The target, a DUF2493 domain-containing protein: MKYLAVVGSRGYIDSDFIFLVLDALFTEYMYEGIVSGGCKNSPDEIAAIYANLNNIPLLEIKPNWKQYGKSAGFKRNVEIWDNAHSGVAFWDGVSKGTKHSFYIAKSQNKDIIIFKGKELYE

The starting design, an 86-residue minibinder: MVTQEEIEKAIDKMEEIQDNAEEELENGEDAKANIALFFKYLSKAMNLLDQYKAENNDHSPARMYFSQIKALSLRIRDILIAYKRQ

Predicted structure:
């Protein structure tokens, strides 16, 4: 059993919507916890707050900039999806990092729900 | 301008979608499409709610509708659990 992945764009901080979606998707009967990139000012931070409030295990996978330099963010995104079969993306519609992450999920045949803003995307 | 009636219709639709998904599960049918449709209407309801708040100074109706939407988000979780057990 793996984690529910939460990915999203920096500056996407609609906590009410993110909490509603996590209420709908997370259950201990399907997931060990939540996995995210550990980014501040993003859905990662809101998911961390959600996990703490609900006593949900949280796995944060942060980029190793010292080891991988400019590719650290992309390598971290691959590692997130190594830990998840399902996830949700909160995308501002322009962030390339968020788009790369949900393309990884799609290429690996993961179950992913994508919101562009609050609109269901694809 | 977003009206309270428009928000109420979206919430009613979310509830109808859940009723249909539950009926599909009881009948051994595939509830996947209705579960996906719920998230589409969750998006719609929240966009209407945000626009209502932007157009109105009194946000107490919006808090009431948010509570209803939250209850439906918790209900779909129970539907998802039942779906996965199938």
């Amino acid at each position: 059993m793996k984690y529910l992945a939460v990915v999203g764009s920096r500056g996407y901080i609609d906590s009410d919507f993110i909490f509603l979606v996590l209420d709908a998707l997370f259950t201990e009967y399907m997931y060990e916890g939540i996995v995210s990139g550990g980014c501040k000012n993003s859905p990662d931070e809101i998911a961390a707050i959600y996990a703490n409030l609900n006593n949900i295990p949280l796995l944060e996978i942060k980029p190793n900039w010292k080891q991988y330099g400019k590719s650290a963010g992309f390598k971290r995104n691959v590692e997130i999806w190594d830990n998840a079969h399902s996830g949700v993306a909160f995308w501002d519609g322009v962030s390339k990092g968020t788009k790369h992450s949900f393309y990884i999920a799609k290429s690996q045949n993961k179950d992913i729900i994508i919101f562009k803003g609050k609109e269901l995307y694809e | 301008m977003v009206t309270q009636e428009e928000i109420e219709k979206a919430i009613d639709k979310m509830e109808e979608i859940q009723d249909n998904a539950e009926e599909e599960l009881e009948n051994g049918e595939d509830a996947k499409a209705n579960i996906a449709l719920f998230f589409k209407y969750l998006s719609k309801a929240m966009n209407l709610l945000d626009q209502y708040k932007a157009e109105n100074n009194d946000h107490s109706p919006a808090r009431m509708y948010f509570s209803q939407i939250k209850a439906l988000s918790l209900r779909i979780r129970d539907i998802l659990i039942a779906y996965k057990r199938q």

The site centered on a target helix carrying the hydrophobic residues F17, L20, A24 and L25, with I113 and F115 on a nearby strand. Charged target residues, including D14, D16, D23 and K118, bordered this patch, and the binder met it with its second and third helices.

All structures and effects described here were computed, and none was measured in the lab. Each design made one or two swaps in the baseline, the best binder up to that point, and was compared with it.

## Design 1: L42R

The swap L42R, in the binder's second helix, had a strongly negative predicted effect. Leucine had rested against the target's F17, but with arginine the complex could not be modelled reliably. A likely reason was the cost of burying a long, charged side chain against a hydrophobic surface. The starting design remained the baseline.

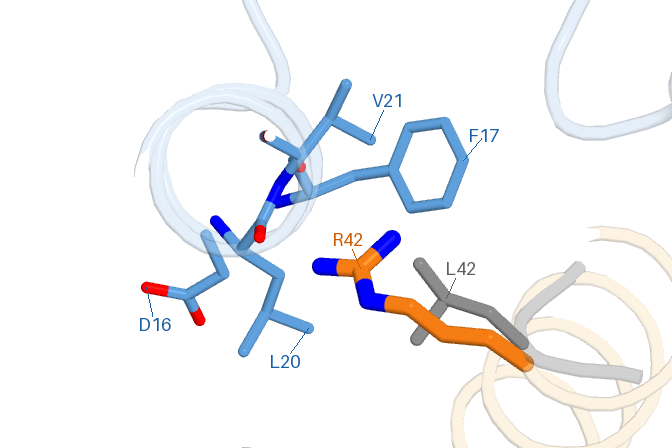
L42R laid onto the earlier design's pose, with the old side chain in gray, the new one in orange and target residues D16, F17, L20 and V21 in blue. Throughout, dashed lines are the polar contacts of just the one model drawn; the text counts only contacts that most of the models share.

## Design 2: M46E and K70N

Predicted binding was far weaker with M46E and K70N, and neither was kept. M46 had reached from the second helix to the target's F17, L20 and K118, while K70, on the third, had touched L20 and formed a salt bridge with D23. No dependable binding pose emerged. Putting a charge among hydrophobic residues and removing a salt bridge could each have contributed.

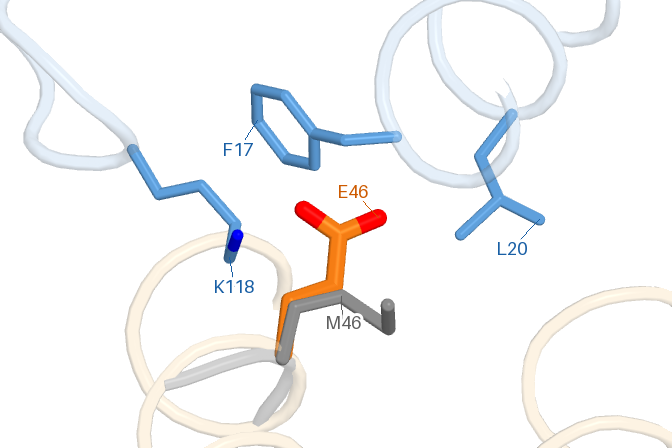
M46E laid onto the earlier design's pose, near target residues F17, L20 and K118.

## Design 3: A36I

A36I had a positive predicted effect and became part of the baseline. This second-helix position lay at the edge of the interface, where alanine and isoleucine alike only grazed the target's L120. A larger hydrophobic side chain may have suited that spot, but the contacts did not explain the gain.

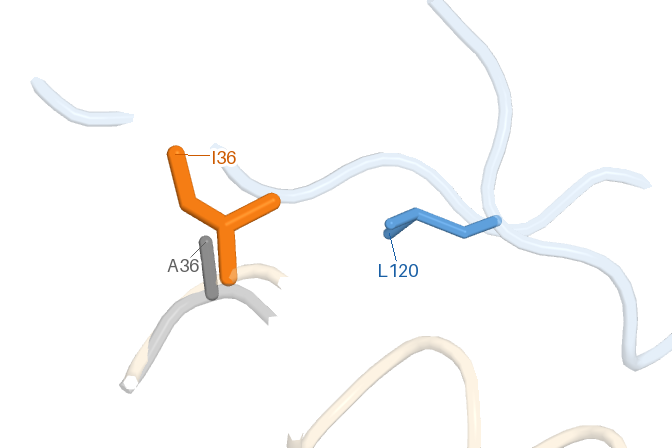
A36I beside the target's L120.

## Design 4: F66R and K70V

Combining F66R with K70V on the third helix made predicted binding much weaker, so the baseline stood. F66 had lain against the target's D16 and L20; arginine formed a salt bridge with D16 but let go of L20. V70 still touched L20 but could not pair with D23, and the binder's S73 also lost its packing against L20. The new salt bridge apparently did not make up for these losses.

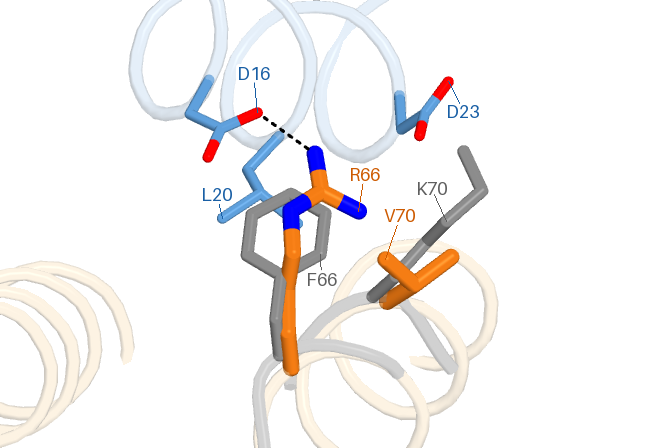
F66R and K70V with target residues D16, L20 and D23.

## Design 5: I76Q

With I76Q, predicted binding was stronger, and the swap joined A36I in the baseline. Both side chains met the target's A24 from the third helix, so the differences lay elsewhere. Binder residues I36, K40 and L42 gained contacts with the target's I113, L120 and L20, respectively, while the binder's S43 lost a hydrogen bond to the backbone of K118. Glutamine may have let the helices settle a little differently.

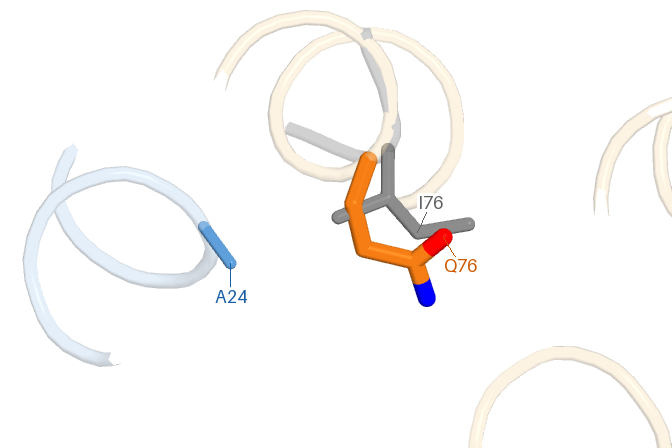
I76Q next to the target's A24.

## Design 6: L42N and K70E

The predicted effect of L42N with K70E was strongly negative, and both were dropped. L42 had been nestled against the target's F17 and L20, and K70 had paired with D23. The variant had no trustworthy pose. Asparagine probably fitted the hydrophobic patch poorly, and glutamate would have placed a negative charge near the acidic D23.

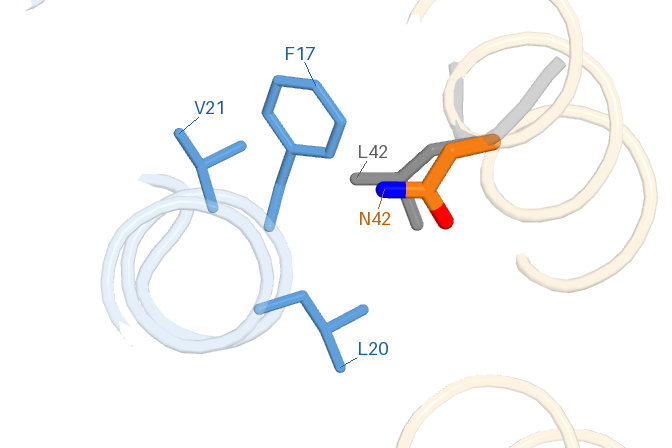
L42N laid onto the earlier design's pose, among target residues F17, L20 and V21.

## Design 7: N47Q and R77Y

N47Q and R77Y together gave far weaker predicted binding and were not carried forward. On the second helix, N47 had hydrogen-bonded to the target's E119 and the backbone of K118; the longer glutamine touched K118 but made neither bond. On the third, tyrosine kept R77's contacts with the target's F26 and T27 and added a hydrogen bond to E28, but lost both packing and a backbone hydrogen bond at A24. These losses seemed to outweigh several contacts gained elsewhere.

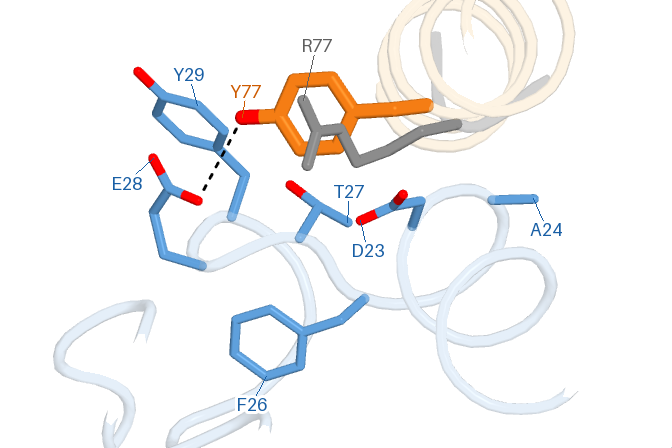
R77Y with target residues D23, A24, F26, T27, E28 and Y29.

## Design 8: F66M

F66M left predicted binding about the same, so the baseline kept phenylalanine. Methionine touched the same target residues, D16 and L20, and the binder's S43 regained its hydrogen bond to the target's K118. A flexible hydrophobic side chain appeared to cover this spot as well as an aromatic ring did.

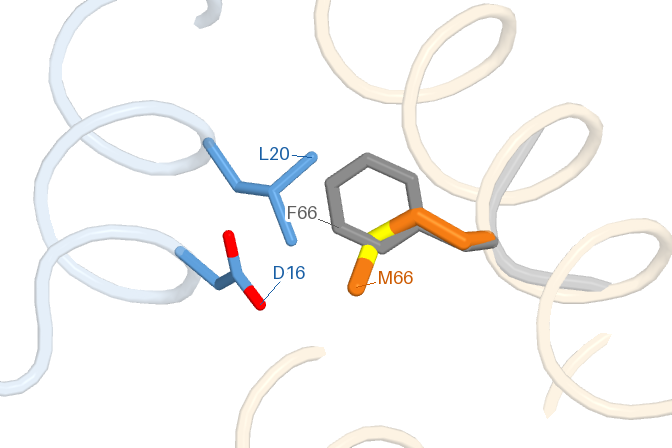
F66M against the target's D16 and L20.

## Design 9: I36N and S43V

Two second-helix swaps, I36N and S43V, had a negative predicted effect and were set aside. Valine extended serine's contact with the target's F17 to F115 and K118 as well. Asparagine, however, gave up isoleucine's contact with I113 and only brushed L120. The binder's K40 and N47 also stopped packing against L120 and K118, respectively. Valine may have crowded its neighbors, though its effect could not be separated from that of I36N.

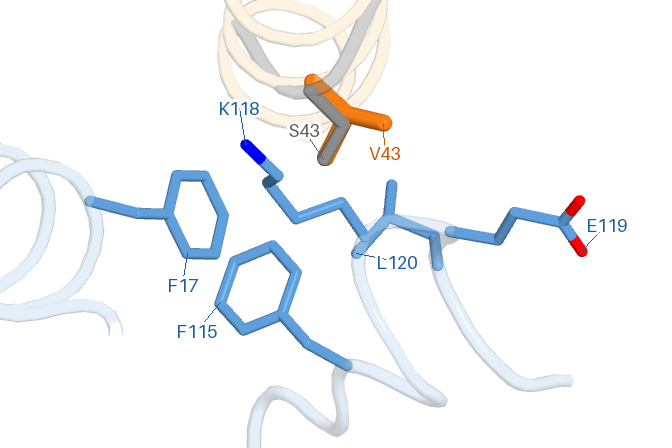
S43V among target residues F17, F115, K118, E119 and L120.

## Design 10: F39L and M46Y

The predicted effect of F39L plus M46Y was neutral, leaving the baseline as it was. F39, on the second helix, had spanned the target's A24, L25, I113 and F115, whereas the smaller leucine reached only the last two. Tyrosine preserved methionine's contacts, added the target's D14 and D16, and hydrogen-bonded to D14. A gain at one position may have offset a loss at the other, or both swaps may have mattered little.

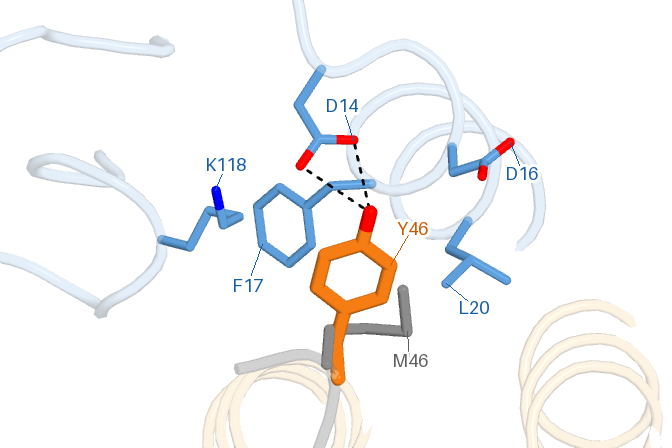
M46Y with target residues D14, D16, F17, L20 and K118.

## Design 11: K32I

Predicted binding hardly moved with K32I, which was not adopted. Lysine, on the second helix, had made only glancing contact with the target's D111, and isoleucine found no consistent partner. This position was probably too peripheral for added hydrophobic surface to help.

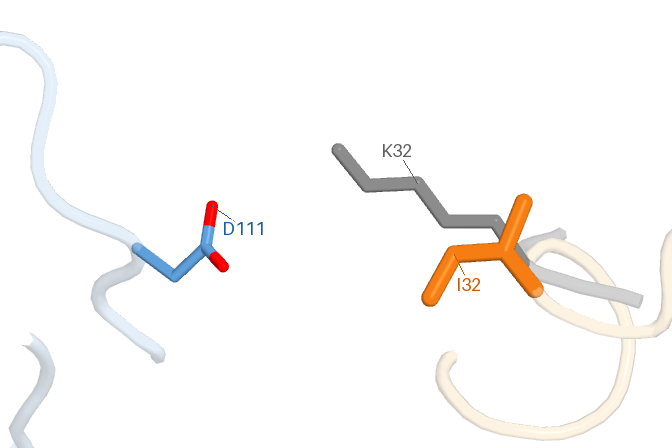
K32I near the target's D111.

## Design 12: F39T and N47D

Pairing F39T with N47D weakened predicted binding greatly, and the baseline held. The variant could not be placed on the target with confidence. Threonine was probably too small and polar to replace a ring that had bridged the target's helix and strand. Aspartate, unlike asparagine, had no side-chain hydrogen bond donor and may have been repelled by the target's E119.

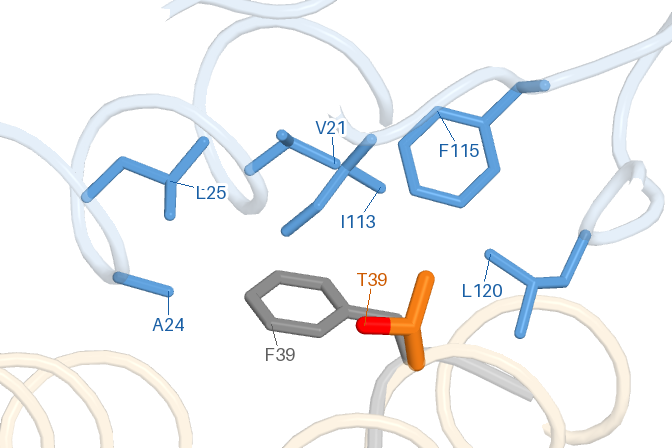
F39T laid onto the earlier design's pose, facing target residues V21, A24, L25, I113, F115 and L120.

## Design 13: S73W

On its own, S73W had a large negative predicted effect and was discarded. Serine, on the third helix, had sat tight against the target's L20 and hydrogen-bonded to its backbone. Tryptophan yielded no reliable complex, most likely because there was no room for its bulky rings between the helices.

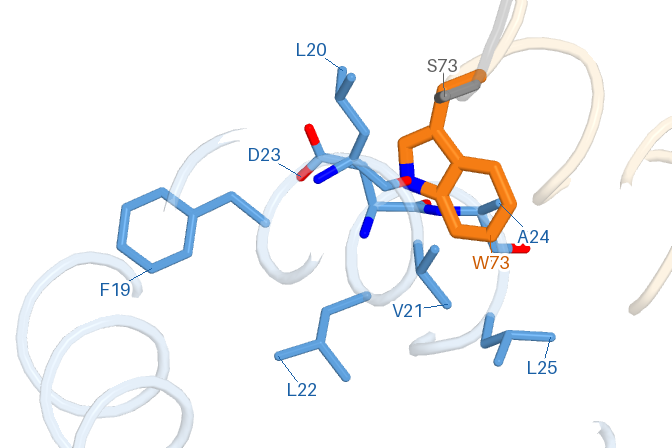
S73W laid onto the earlier design's pose, along target residues F19 through L25.

## Design 14: S43G and K84S

S43G and K84S strengthened predicted binding, and both entered the baseline. S43 had leaned on the target's F17, whereas glycine only skimmed F17 and K118. S84, at the end of the third helix, kept lysine's contact with the target's M30 but lost its salt bridge with D111.

Elsewhere, the binder's K32 paired with D111 and L42 reached the target's V21, although I36 left I113 and N47 lost its hydrogen bond to K118. Smaller side chains may have allowed a closer fit, but neither swap was tested alone.

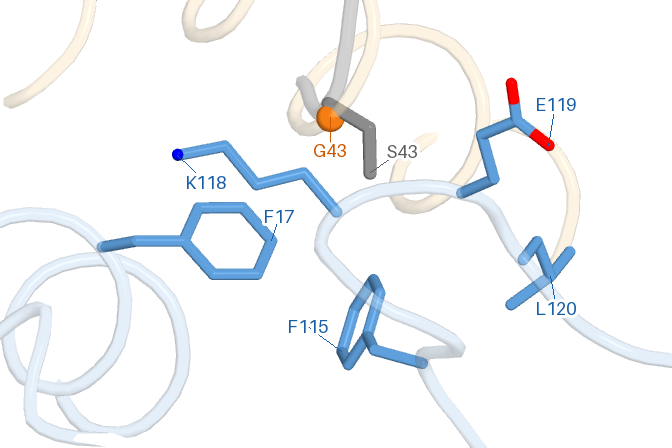
S43G with target residues F17, F115, K118, E119 and L120.

## Design 15: I81R

I81R made no clear difference to predicted binding, so isoleucine stayed. Arginine retained this third-helix position's packing against the target's T27 and Y29, adding a hydrogen bond to T27 and a salt bridge with E28. Polar contacts at an interface edge compete with water, which may be why they brought no net benefit.

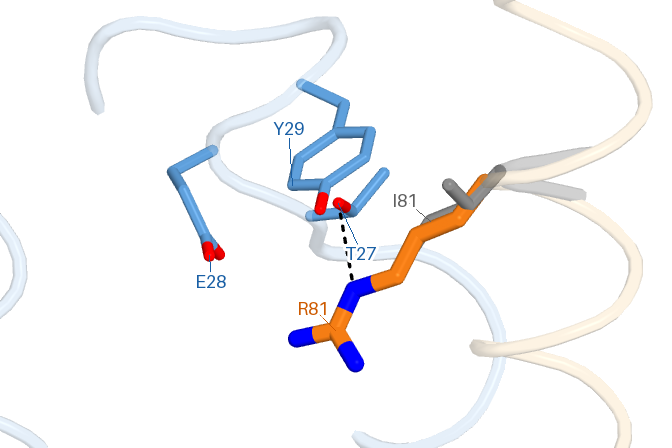
I81R beside the target's T27, E28 and Y29.

## Design 16: F66Y

With F66Y, predicted binding was essentially unchanged, and the swap was not kept. Tyrosine lay against the target's D16 and L20 just as phenylalanine had, and its hydroxyl made no new bond to the target. Together with F66M, this suggested that several large, mostly nonpolar side chains could serve here.

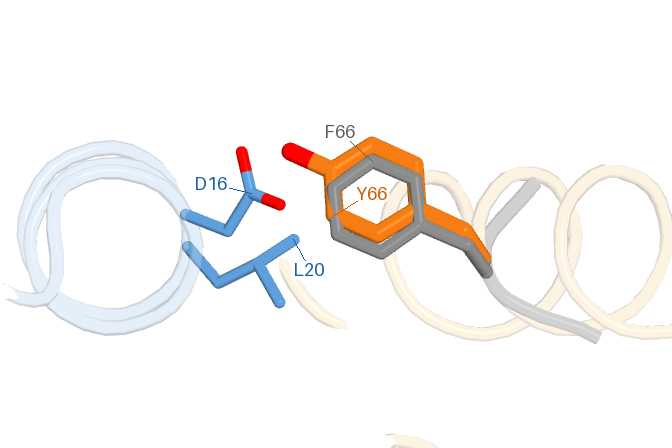
F66Y against the target's D16 and L20.

## The final design

The best design carried A36I, S43G, I76Q and K84S, and its predicted binding was far stronger than that of the start.

Its sequence: MVTQEEIEKAIDKMEEIQDNAEEELENGEDAKANIILFFKYLGKAMNLLDQYKAENNDHSPARMYFSQIKALSLRQRDILIAYSRQ

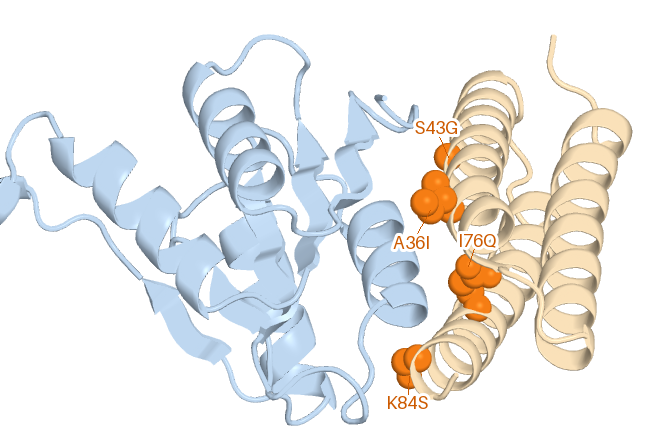
The final complex, with the target in pale blue, the binder in pale orange and side chains that differ from the start as orange spheres.

## What this target wants

The predictions favored hydrophobic cover over the target's helix and neighboring strand. Binder residues F39, L42 and M46 supplied it on the second helix, while F66 and I69 covered the target's L20 from the third. Position 66 accepted methionine or tyrosine, and leucine at 39 was tolerated alongside tyrosine at 46. Every design that put a charged or small polar residue at 39, 42, 46 or 66 fared far worse, though only L42R did so as a single swap.

Around that core, the favored design paired binder residues K70, D50 and K32 with the target's D23, K118 and D111, respectively. Keeping the binder's K70, N47 and R77 looked prudent, although they were only replaced in double swaps. Isoleucine at 36 and glutamine at 76 each helped, while new polar contacts at 81 did not.

Finally, the predictions favored small side chains at several binder positions: serine at 73, and glycine at 43 together with serine at 84. They argued most clearly against bulk at 73 and against a buried charge at 42.